The binder covers a surface made largely of loops on a Bacillus glutaredoxin family protein. One loop presents a proline, a phenylalanine and a cysteine, then runs into a helix bearing methionine and tryptophan. The neighbouring loops mix nonpolar side chains with acidic ones.

The target sequence: MKIKEVIIYTNPFCMPCIWVKNWLDSKKINYAEKVIVDNEENFNELKTLNSEGTPTIRVSYEDGTEEIIIGYLVDKLEKVFHIK

The starting binder, an antibody Fv: VH: EVQLLESGGGLVQPGGSLRLSCAASGFTYVFGEDSWVRQAPGKGLEWVSSIYTATGYTYYADSVKGRFTISRDNSKNTLYLQMNSLRAEDTAVYYCARDTGDPDRPYVYTQVWGQGTTVTVSS VL: QAVLTQPASLSASPGASASLTCTLRSGISVGGQYIYWYQQKPGSPPQYLLRYKSDSHKQQGSGVPSRFSGSKDASANAGILLISGLQSEDEADYYCMILGLSGSVFGGGTKLTVL

Predicted starting complex, target first:
């Protein structure tokens, strides 16, 4: 399934958020960052994903399905982004 | 009103063990990390350890890695620091700190610190 | 070489401005970092003041007076805490902090004296 968009929900005080961003950058994966502190819209958006924390990675596919990864979970990140 | 209260400090001999507690009250949202930060007498702040609330990941300063263990009991809303193989250089005031949201507007970031508990490692 | 270097002390007069620097070790660029600032008065725990990455990515702590502000000096690889209109209650220790790859890192602190 082809990835349409990658969004990472973060906060500036989140060490695992730094690790996920570094991991994505090292794999040359494009993403948009949405900071959830001091931004009500982004905070509420995270809540609609049934996530209680950062990092939360939202991977949208072209068929309209989504994968939500909560936390720095390397095995799950590798599965989602290393399709082969 | 949000509060953190540390306890469990005291006088202990080198090589001994001590368990610090940090009781939290009044929090509506917790996002980010709970941390232990210490301050030796007349010295600056030194981060010791953190636990990330969403996943339970733990991180340690190199100076304490292998000797200290951070943990949380969510049912008691209490953060712990188990300190083993204590050394004279571990003598400090130990603060707990929590990343959290404002009680009325949880997307507004705030950070709460406790008053500290004193650990003295001396023969 | 320390990751963050702060001058040990700084003095300034009431009503003046103080510029507190936090210099990052070579190999860590200030441009990509949030610099976090804390105030600690004698006998009290530290208090969060503000964080600064850029003018579009900054946040003032709740209840922190607007005379406290953050900036950066890219040529010096440093974060800056500016305190304008100094008051006697601003006499305190000030710490900078960054999120490093292995955890939080504090600077050694600057004792600000208001004379």
């Amino acid at each position: 399934m082809k990835i349409k968009e990658v969004i990472i929900y973060t906060n500036p005080f989140c060490m695992p958020c730094i690790w996920v961003k570094n991991w994505l950058d090292s794999k040359k994966i494009n993403y948009a960052e949405k900071v959830i502190v001091d931004n009500e819209e982004n905070f509420n958006e995270l809540k609609t994903l049934n996530s209680e924390g950062t990092p939360t990675i939202r991977v949208s596919y072209e068929d309209g399905t989504e994968e939500i990864i909560i936390g720095y979970l390397v095995d799950k990140l590798e599965k989602v982004f290393h399709i082969k | 009103e949000v509060q953190l209260l540390e306890s469990g400090g005291g006088l202990v001999q080198p090589g001994g063990s001590l368990r610090l507690s940090c009781a939290a009250s009044g929090f509506t949202y917790v996002f980010g990390e709970d941390s232990w930060v210490r301050q030796a007498p007349g010295k600056g702040l030194e981060w010791v350890s953190s636990i990330y609330t969403a996943t339970g990941y733990t991180y340690y300063a190199d100076s304490v890695k292998g000797r200290f263990t951070i943990s949380r009991d969510n049912s008691k809303n209490t953060l712990y620091l188990q300190m083993n193989s204590l050394r004279a250089e571990d003598t400090a005031v130990y603060y707990c700190a929590r990343d959290t949201g404002d009680p009325d507007r949880p997307y507004v970031y705030t950070q709460v610190w406790g008053q500290g508990t004193t650990v003295t490692v001396s023969s | 070489q320390a990751v963050l270097t702060q001058p040990a002390s700084l003095s300034a007069s009431p009503g003046a401005s103080a510029s507190l620097t936090c210099t990052l070790r070579s190999g860590i660029s200030v441009g990509g970092q949030y610099i976090y600032w804390y105030q600690q008065k004698p006998g009290s725990p530290p208090q969060y003041l503000l964080r600064y990455k850029s003018d579009s990515h900054k946040q003032q702590g709740s209840g922190v007076p607007s005379r406290f502000s953050g900036s950066k000096d890219a040529s010096a690889n440093a974060g800056i805490l500016l305190i304008s209109g100094l008051q006697s209650e601003d006499e305190a220790d000030y710490y900078c902090m960054i999120l490093g790859l292995s955890g939080s890192v504090f600077g050694g602190g600057t004792k600000l004296t208001v004379l």

Binder residues carry H: for the heavy chain or L: for the light chain, and target residues have no prefix. Numbering runs sequentially along each chain and follows no antibody scheme. Each trial edits the parent sequence, meaning the best design so far, and is compared with it. None of these binders was made or tested, so all structures and outcomes are predictions.

## Trial 1: Two light-chain loops

L:Y34->L and L:L99->M give a predicted loss. In the parent sequence, L:Y34 in CDR-L1 rests against P12, while L:L99 in CDR-L3 sits among F13, M15 and I18. The variant cannot be placed reliably on the target, so its contacts are unknown. Aromatic rings stack well on proline, and losing that pairing is one possible cost.

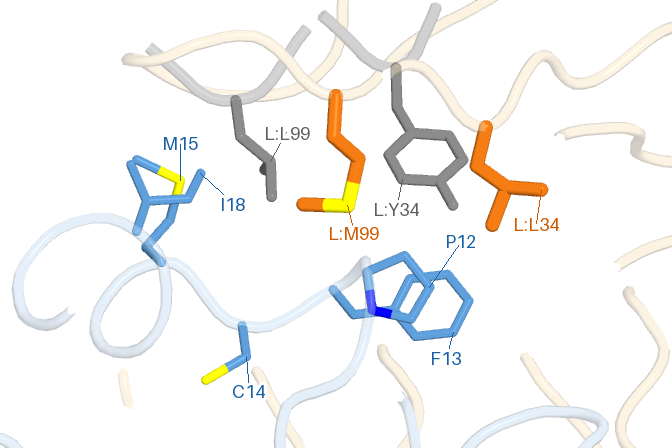
L:Y34->L and L:L99->M near P12, F13, M15 and I18, with old side chains gray, new ones orange and target residues blue. Dashes in these pictures mark polar contacts in a single prediction; the text follows the consensus of the predictions, so the two can differ.

## Trial 2: Longer side chains in CDR-H2

With H:A54->L and H:T55->Q, predicted binding is stronger. The alanine only grazes T54, and the threonine hardly reaches I70 and G71. Leucine now lies against E52 and G53, and glutamine against G71. Glycines leave the target's backbone accessible, and the longer side chains plausibly cover it better. Both edits enter the parent sequence.

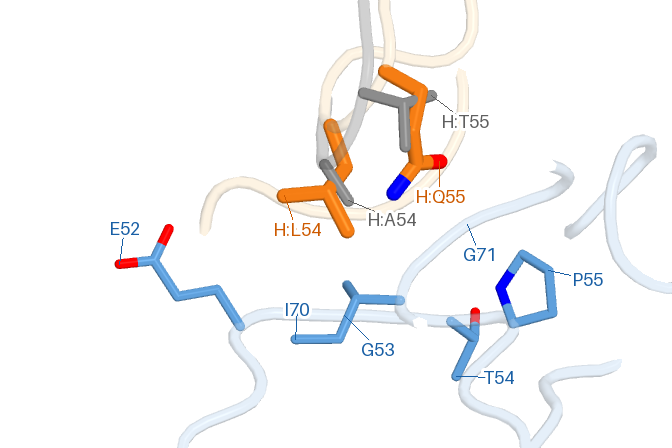
H:A54->L and H:T55->Q beside E52, G53, T54, I70 and G71.

## Trial 3: Exchanging two leucines

H:L54->F with L:L99->I leaves predicted affinity about the same. Phenylalanine keeps E52 and G53 and adds I70, while isoleucine meets F13, M15 and I18 just as leucine does. Both sites seem to accept some variation in nonpolar shape. Neither edit is kept.

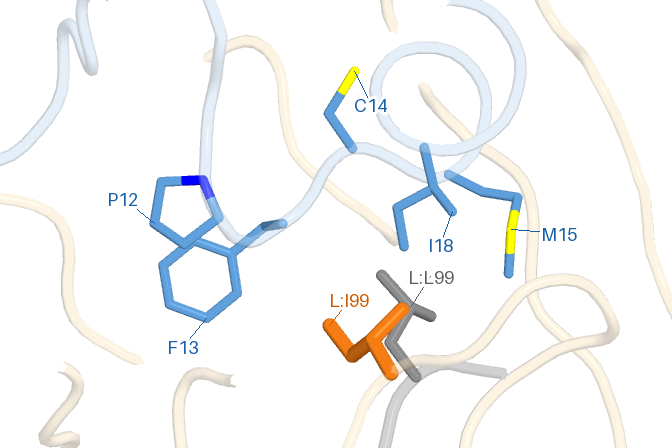
L:L99->I beside F13, M15 and I18.

## Trial 4: CDR-H1 and CDR-L3

The variant with H:F31->R and L:S102->F is inferior by the score. H:F31 lies against I36 and F43, whereas arginine touches E52 instead. H:Y29 also loses F43, although H:L54 gains I70. Either residue at L:102 only brushes M15. The likely cost is nonpolar contact given up without a salt bridge in return.

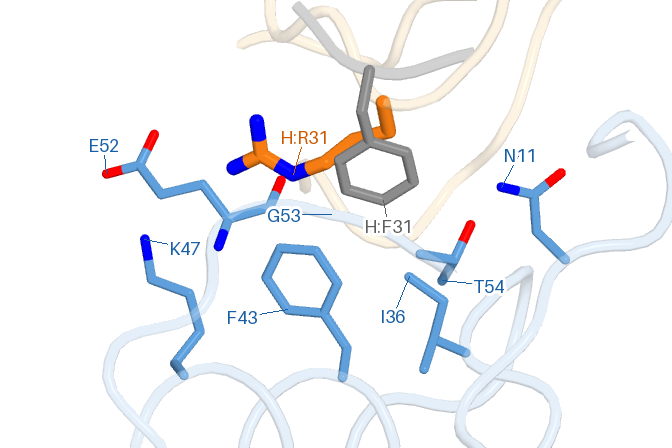
H:F31->R with I36, F43 and E52.

## Trial 5: The CDR3 loops

Combining H:Y107->R with L:L99->W makes predicted binding far weaker. H:Y107 forms a backbone-to-backbone hydrogen bond with D38 and lies along D38, E40 and F43. No dependable model of the new complex emerges. Arginine may replace the ring poorly despite the nearby acids, or tryptophan may be too bulky for the space among F13, M15 and I18.

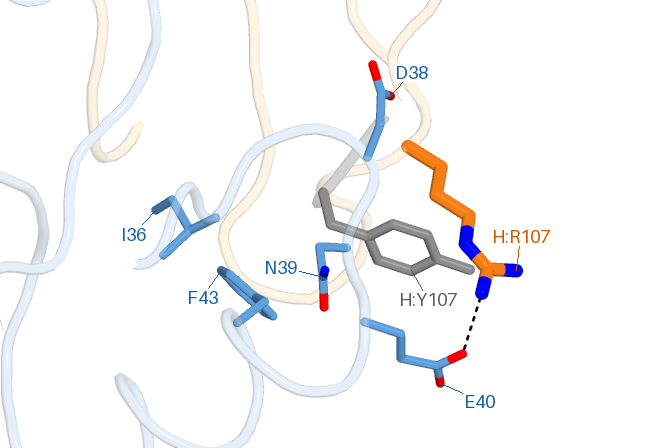
H:Y107->R next to D38, E40 and F43.

## Trial 6: Arginines in CDR-H2

H:Y57->R and H:Y59->R bring a large predicted loss. H:Y57 contacts P16, W19 and Y72 and hydrogen bonds to the Y72 backbone, while H:Y59 covers M15 and W19. Where the arginines would sit is uncertain, but this nonpolar patch probably offers little compensation for burying their charges.

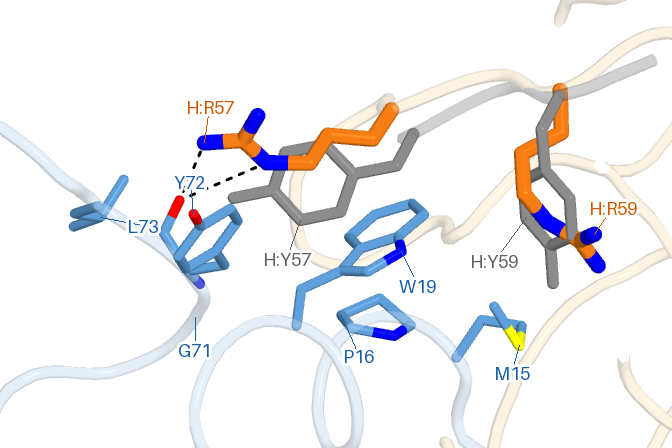
H:Y57->R and H:Y59->R near M15, P16, W19 and Y72.

## Trial 7: Smaller side chains in CDR-H2

After H:Y52->G and H:Y57->V, predicted binding is essentially unchanged. Glycine gives up the tyrosine's contacts with C14, P16 and T54, including hydrogen bonds to T54, and valine retains only W19. H:L54 picks up T54 and I70, which may compensate. Neither tyrosine appears indispensable, though the parent sequence keeps both.

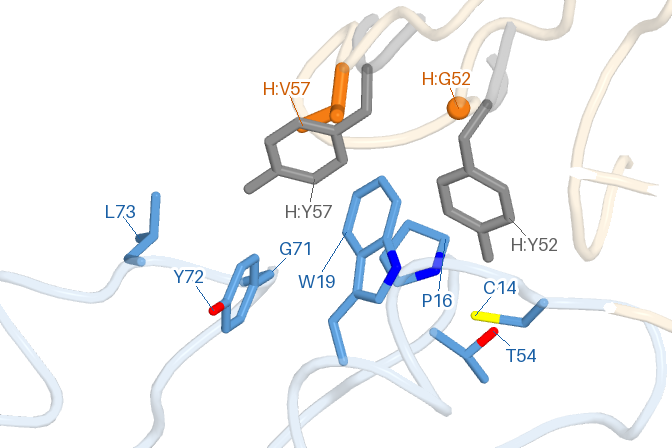
H:Y52->G and H:Y57->V with C14, P16, W19, T54 and Y72.

## Trial 8: Glutamates in CDR-H3

With H:Y107->E and H:V108->E, predicted affinity is far lower. The edits replace the ring lying on F43 and a valine that skims D38. The variant's placement is unreliable, but repulsion from D38 and E40, added to the loss of the ring, is a reasonable explanation.

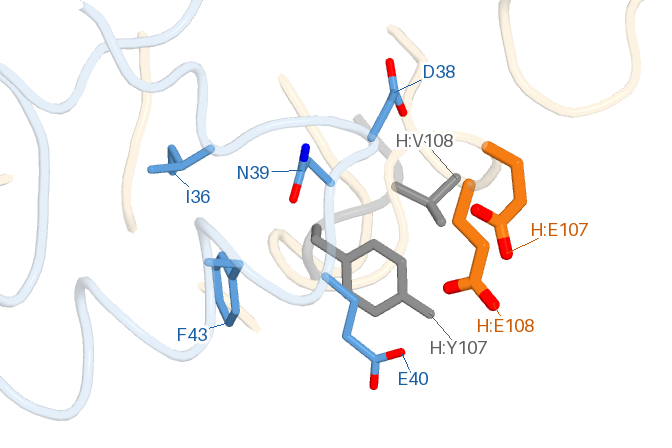
H:Y107->E and H:V108->E, overlaid on the parent sequence's pose, near D38, E40 and F43.

## Trial 9: Both sides of CDR-H3

H:G101->S and H:Y109->L come out about level by the score and are not carried forward. Neither residue at H:101 holds a steady target contact. Leucine preserves the tyrosine's contacts with F13 and V37, suggesting that a ring is optional there. Elsewhere, H:Y29 leaves F43 and L:L101 loses its backbone hydrogen bond to W19, with no evident net cost.

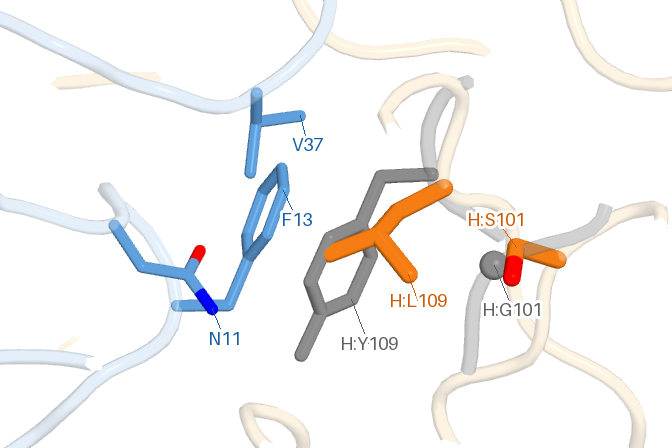
H:G101->S and H:Y109->L with N11, F13 and V37.

## Trial 10: A pair of prolines

H:F31->P and L:L101->P produce a large predicted gain. In CDR-H1, H:31 trades I36 and F43 for G53. In CDR-L3, L:101 loses its hydrogen bond to W19 and only grazes M15 and W19.

The surroundings rearrange too: F13 gains H:E33 and L:M97 as partners in place of H:D99 and H:Y109, L:H57 reaches V35, and H:Y29 leaves F43. These contacts alone do not explain so large a change. Proline restricts the backbone, so one or both edits may favor a better-fitting loop shape. Both are carried forward.

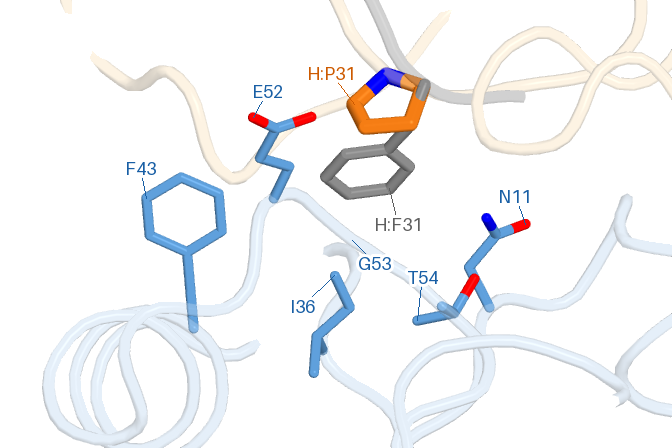
H:F31->P among N11, I36, F43 and G53.

## Trial 11: Aspartates in the heavy chain

The pair H:E33->D and H:Y52->D is superior by the score. H:D33 keeps glutamate's contacts with F13 and C14 and its hydrogen bond to the M15 backbone, and adds a backbone-to-backbone bond with F13. The shorter acid may draw CDR-H1 closer to this loop.

H:D52 retains only P16, giving up C14 and T54. Meanwhile H:Y29 bonds to the E52 backbone, H:P31 gains I36, H:L54 gains I70 and H:Y57 loses P16. The two edits' contributions cannot be separated, and both join the parent sequence.

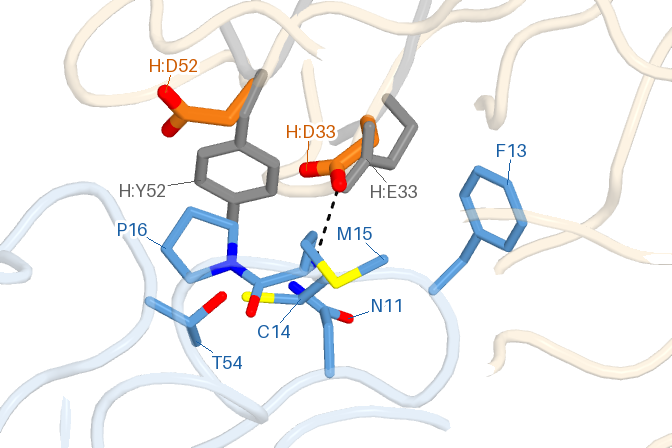
H:E33->D and H:Y52->D beside F13, C14, M15, P16 and T54.

## Trial 12: Two glancing contacts

H:S50->V together with H:V108->H leaves predicted binding much weaker. In CDR-H2, H:50 swaps a faint contact with F13 for one with M15. In CDR-H3, histidine hydrogen bonds to D38, which valine only skims. F13 finds new partners, but H:D33 loses its backbone bond to F13 and its contact with C14, and H:Y107 loses N39. That disruption appears to outweigh the additions.

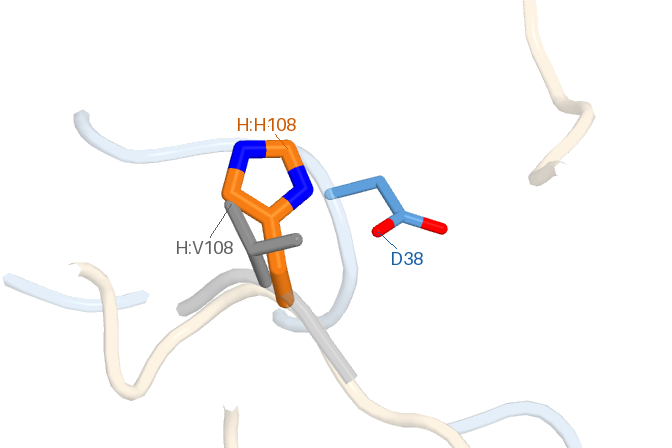
H:V108->H beside D38.

## Trial 13: The light chain around P12

For L:Y34->H with L:R51->D, the predicted loss is large. Both original residues lean on P12, and the framework residue L:R51 also forms a salt bridge with D38. Histidine makes no lasting contact, and aspartate scarcely reaches P12. Other light-chain contacts with F13, V35 and D38 also disappear. Uncovering the proline and reversing the charge opposite D38 could each contribute.

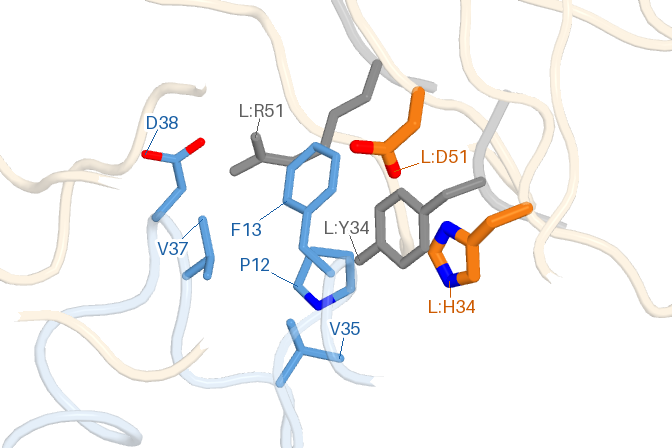
L:Y34->H and L:R51->D near P12, F13, V35 and D38.

## Trial 14: Nonpolar residues around F13

H:D33->F and L:S104->I make the design far inferior by the score. Phenylalanine touches F13, C14 and P16, but aspartate's hydrogen bonds to the F13 and M15 backbone are gone. In CDR-L3, isoleucine loses serine's contact with F13, and L:Y36 also stops bonding to the F13 backbone. Nonpolar bulk seems a poor substitute for pairing with this loop's polar main chain.

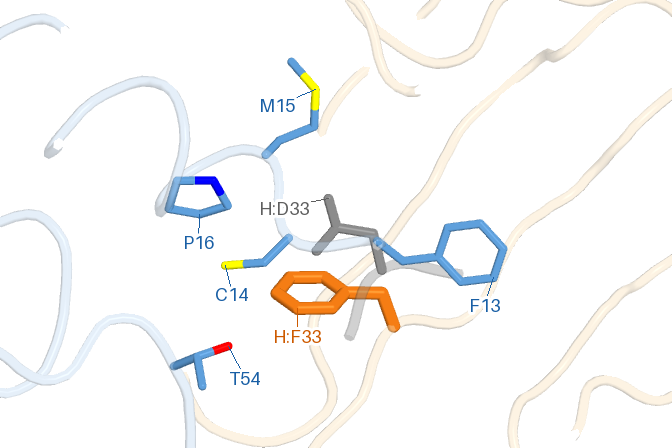
H:D33->F against F13, C14, M15 and P16.

## Trial 15: Light-chain framework and CDR-L3

With L:R51->G and L:S104->D, predicted affinity is lower. Glycine gives up both P12 and the D38 salt bridge, while aspartate leaves F13 and only brushes M15. As in trial 13, L:Y36 loses its bond to F13, L:H57 leaves V35 and L:Q59 leaves D38. The repetition suggests that the arginine helps seat the light chain, although it is never edited alone.

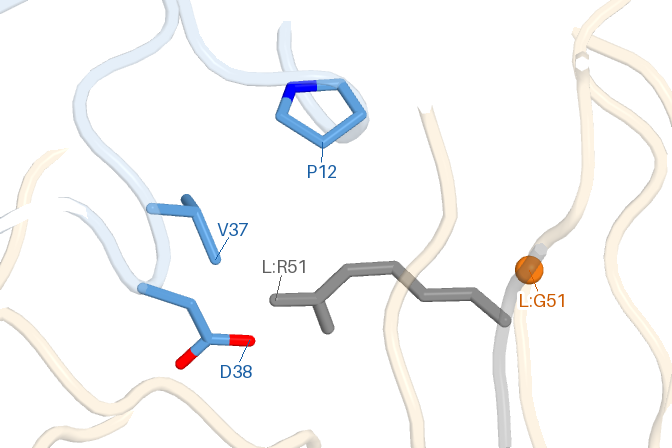
L:R51->G near P12, V37 and D38.

## What the target asks of a binder

The best design comes from trial 11 and is far superior to the start by the score. It carries H:F31->P, H:E33->D, H:Y52->D, H:A54->L, H:T55->Q and L:L101->P.

Its sequence: VH: EVQLLESGGGLVQPGGSLRLSCAASGFTYVPGDDSWVRQAPGKGLEWVSSIDTLQGYTYYADSVKGRFTISRDNSKNTLYLQMNSLRAEDTAVYYCARDTGDPDRPYVYTQVWGQGTTVTVSS VL: QAVLTQPASLSASPGASASLTCTLRSGISVGGQYIYWYQQKPGSPPQYLLRYKSDSHKQQGSGVPSRFSGSKDASANAGILLISGLQSEDEADYYCMILGPSGSVFGGGTKLTVL

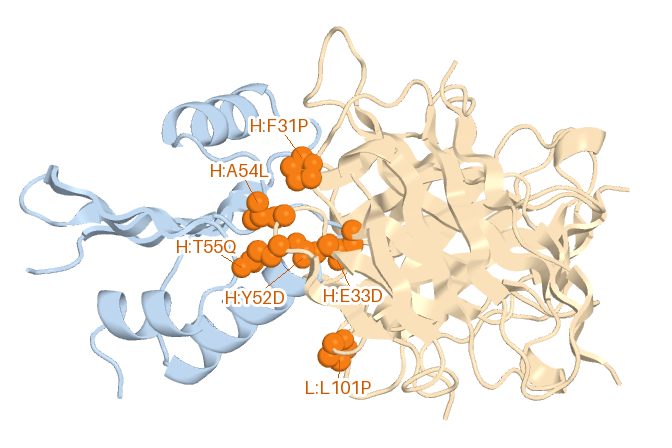
The whole final complex, with the target pale blue, the binder pale orange and side chains that differ from the start as orange spheres.

Because the edits come in pairs, preferences at single positions are inferences. Along P12 to M15, the predictions favor covering the side chains while hydrogen bonding to the backbone. A short acid at H:33 and a tyrosine at L:36 supply the bonds, while a ring at L:34 and leucine or isoleucine at L:99 supply cover. From D38 to F43, they favor an aromatic residue at H:107 and a positive charge at L:51.

Across G53, G71 and the helix beside them, the preferred pattern is a sizeable nonpolar residue at H:54, glutamine at H:55 and uncharged residues at H:57 and H:59. Prolines at H:31 and L:101 are favored as a pair, while H:52 and H:109 appear more forgiving.

The predictions argue against acids facing D38 and E40, arginines over M15 and W19, and extra bulk around F13 that comes at the expense of backbone hydrogen bonds.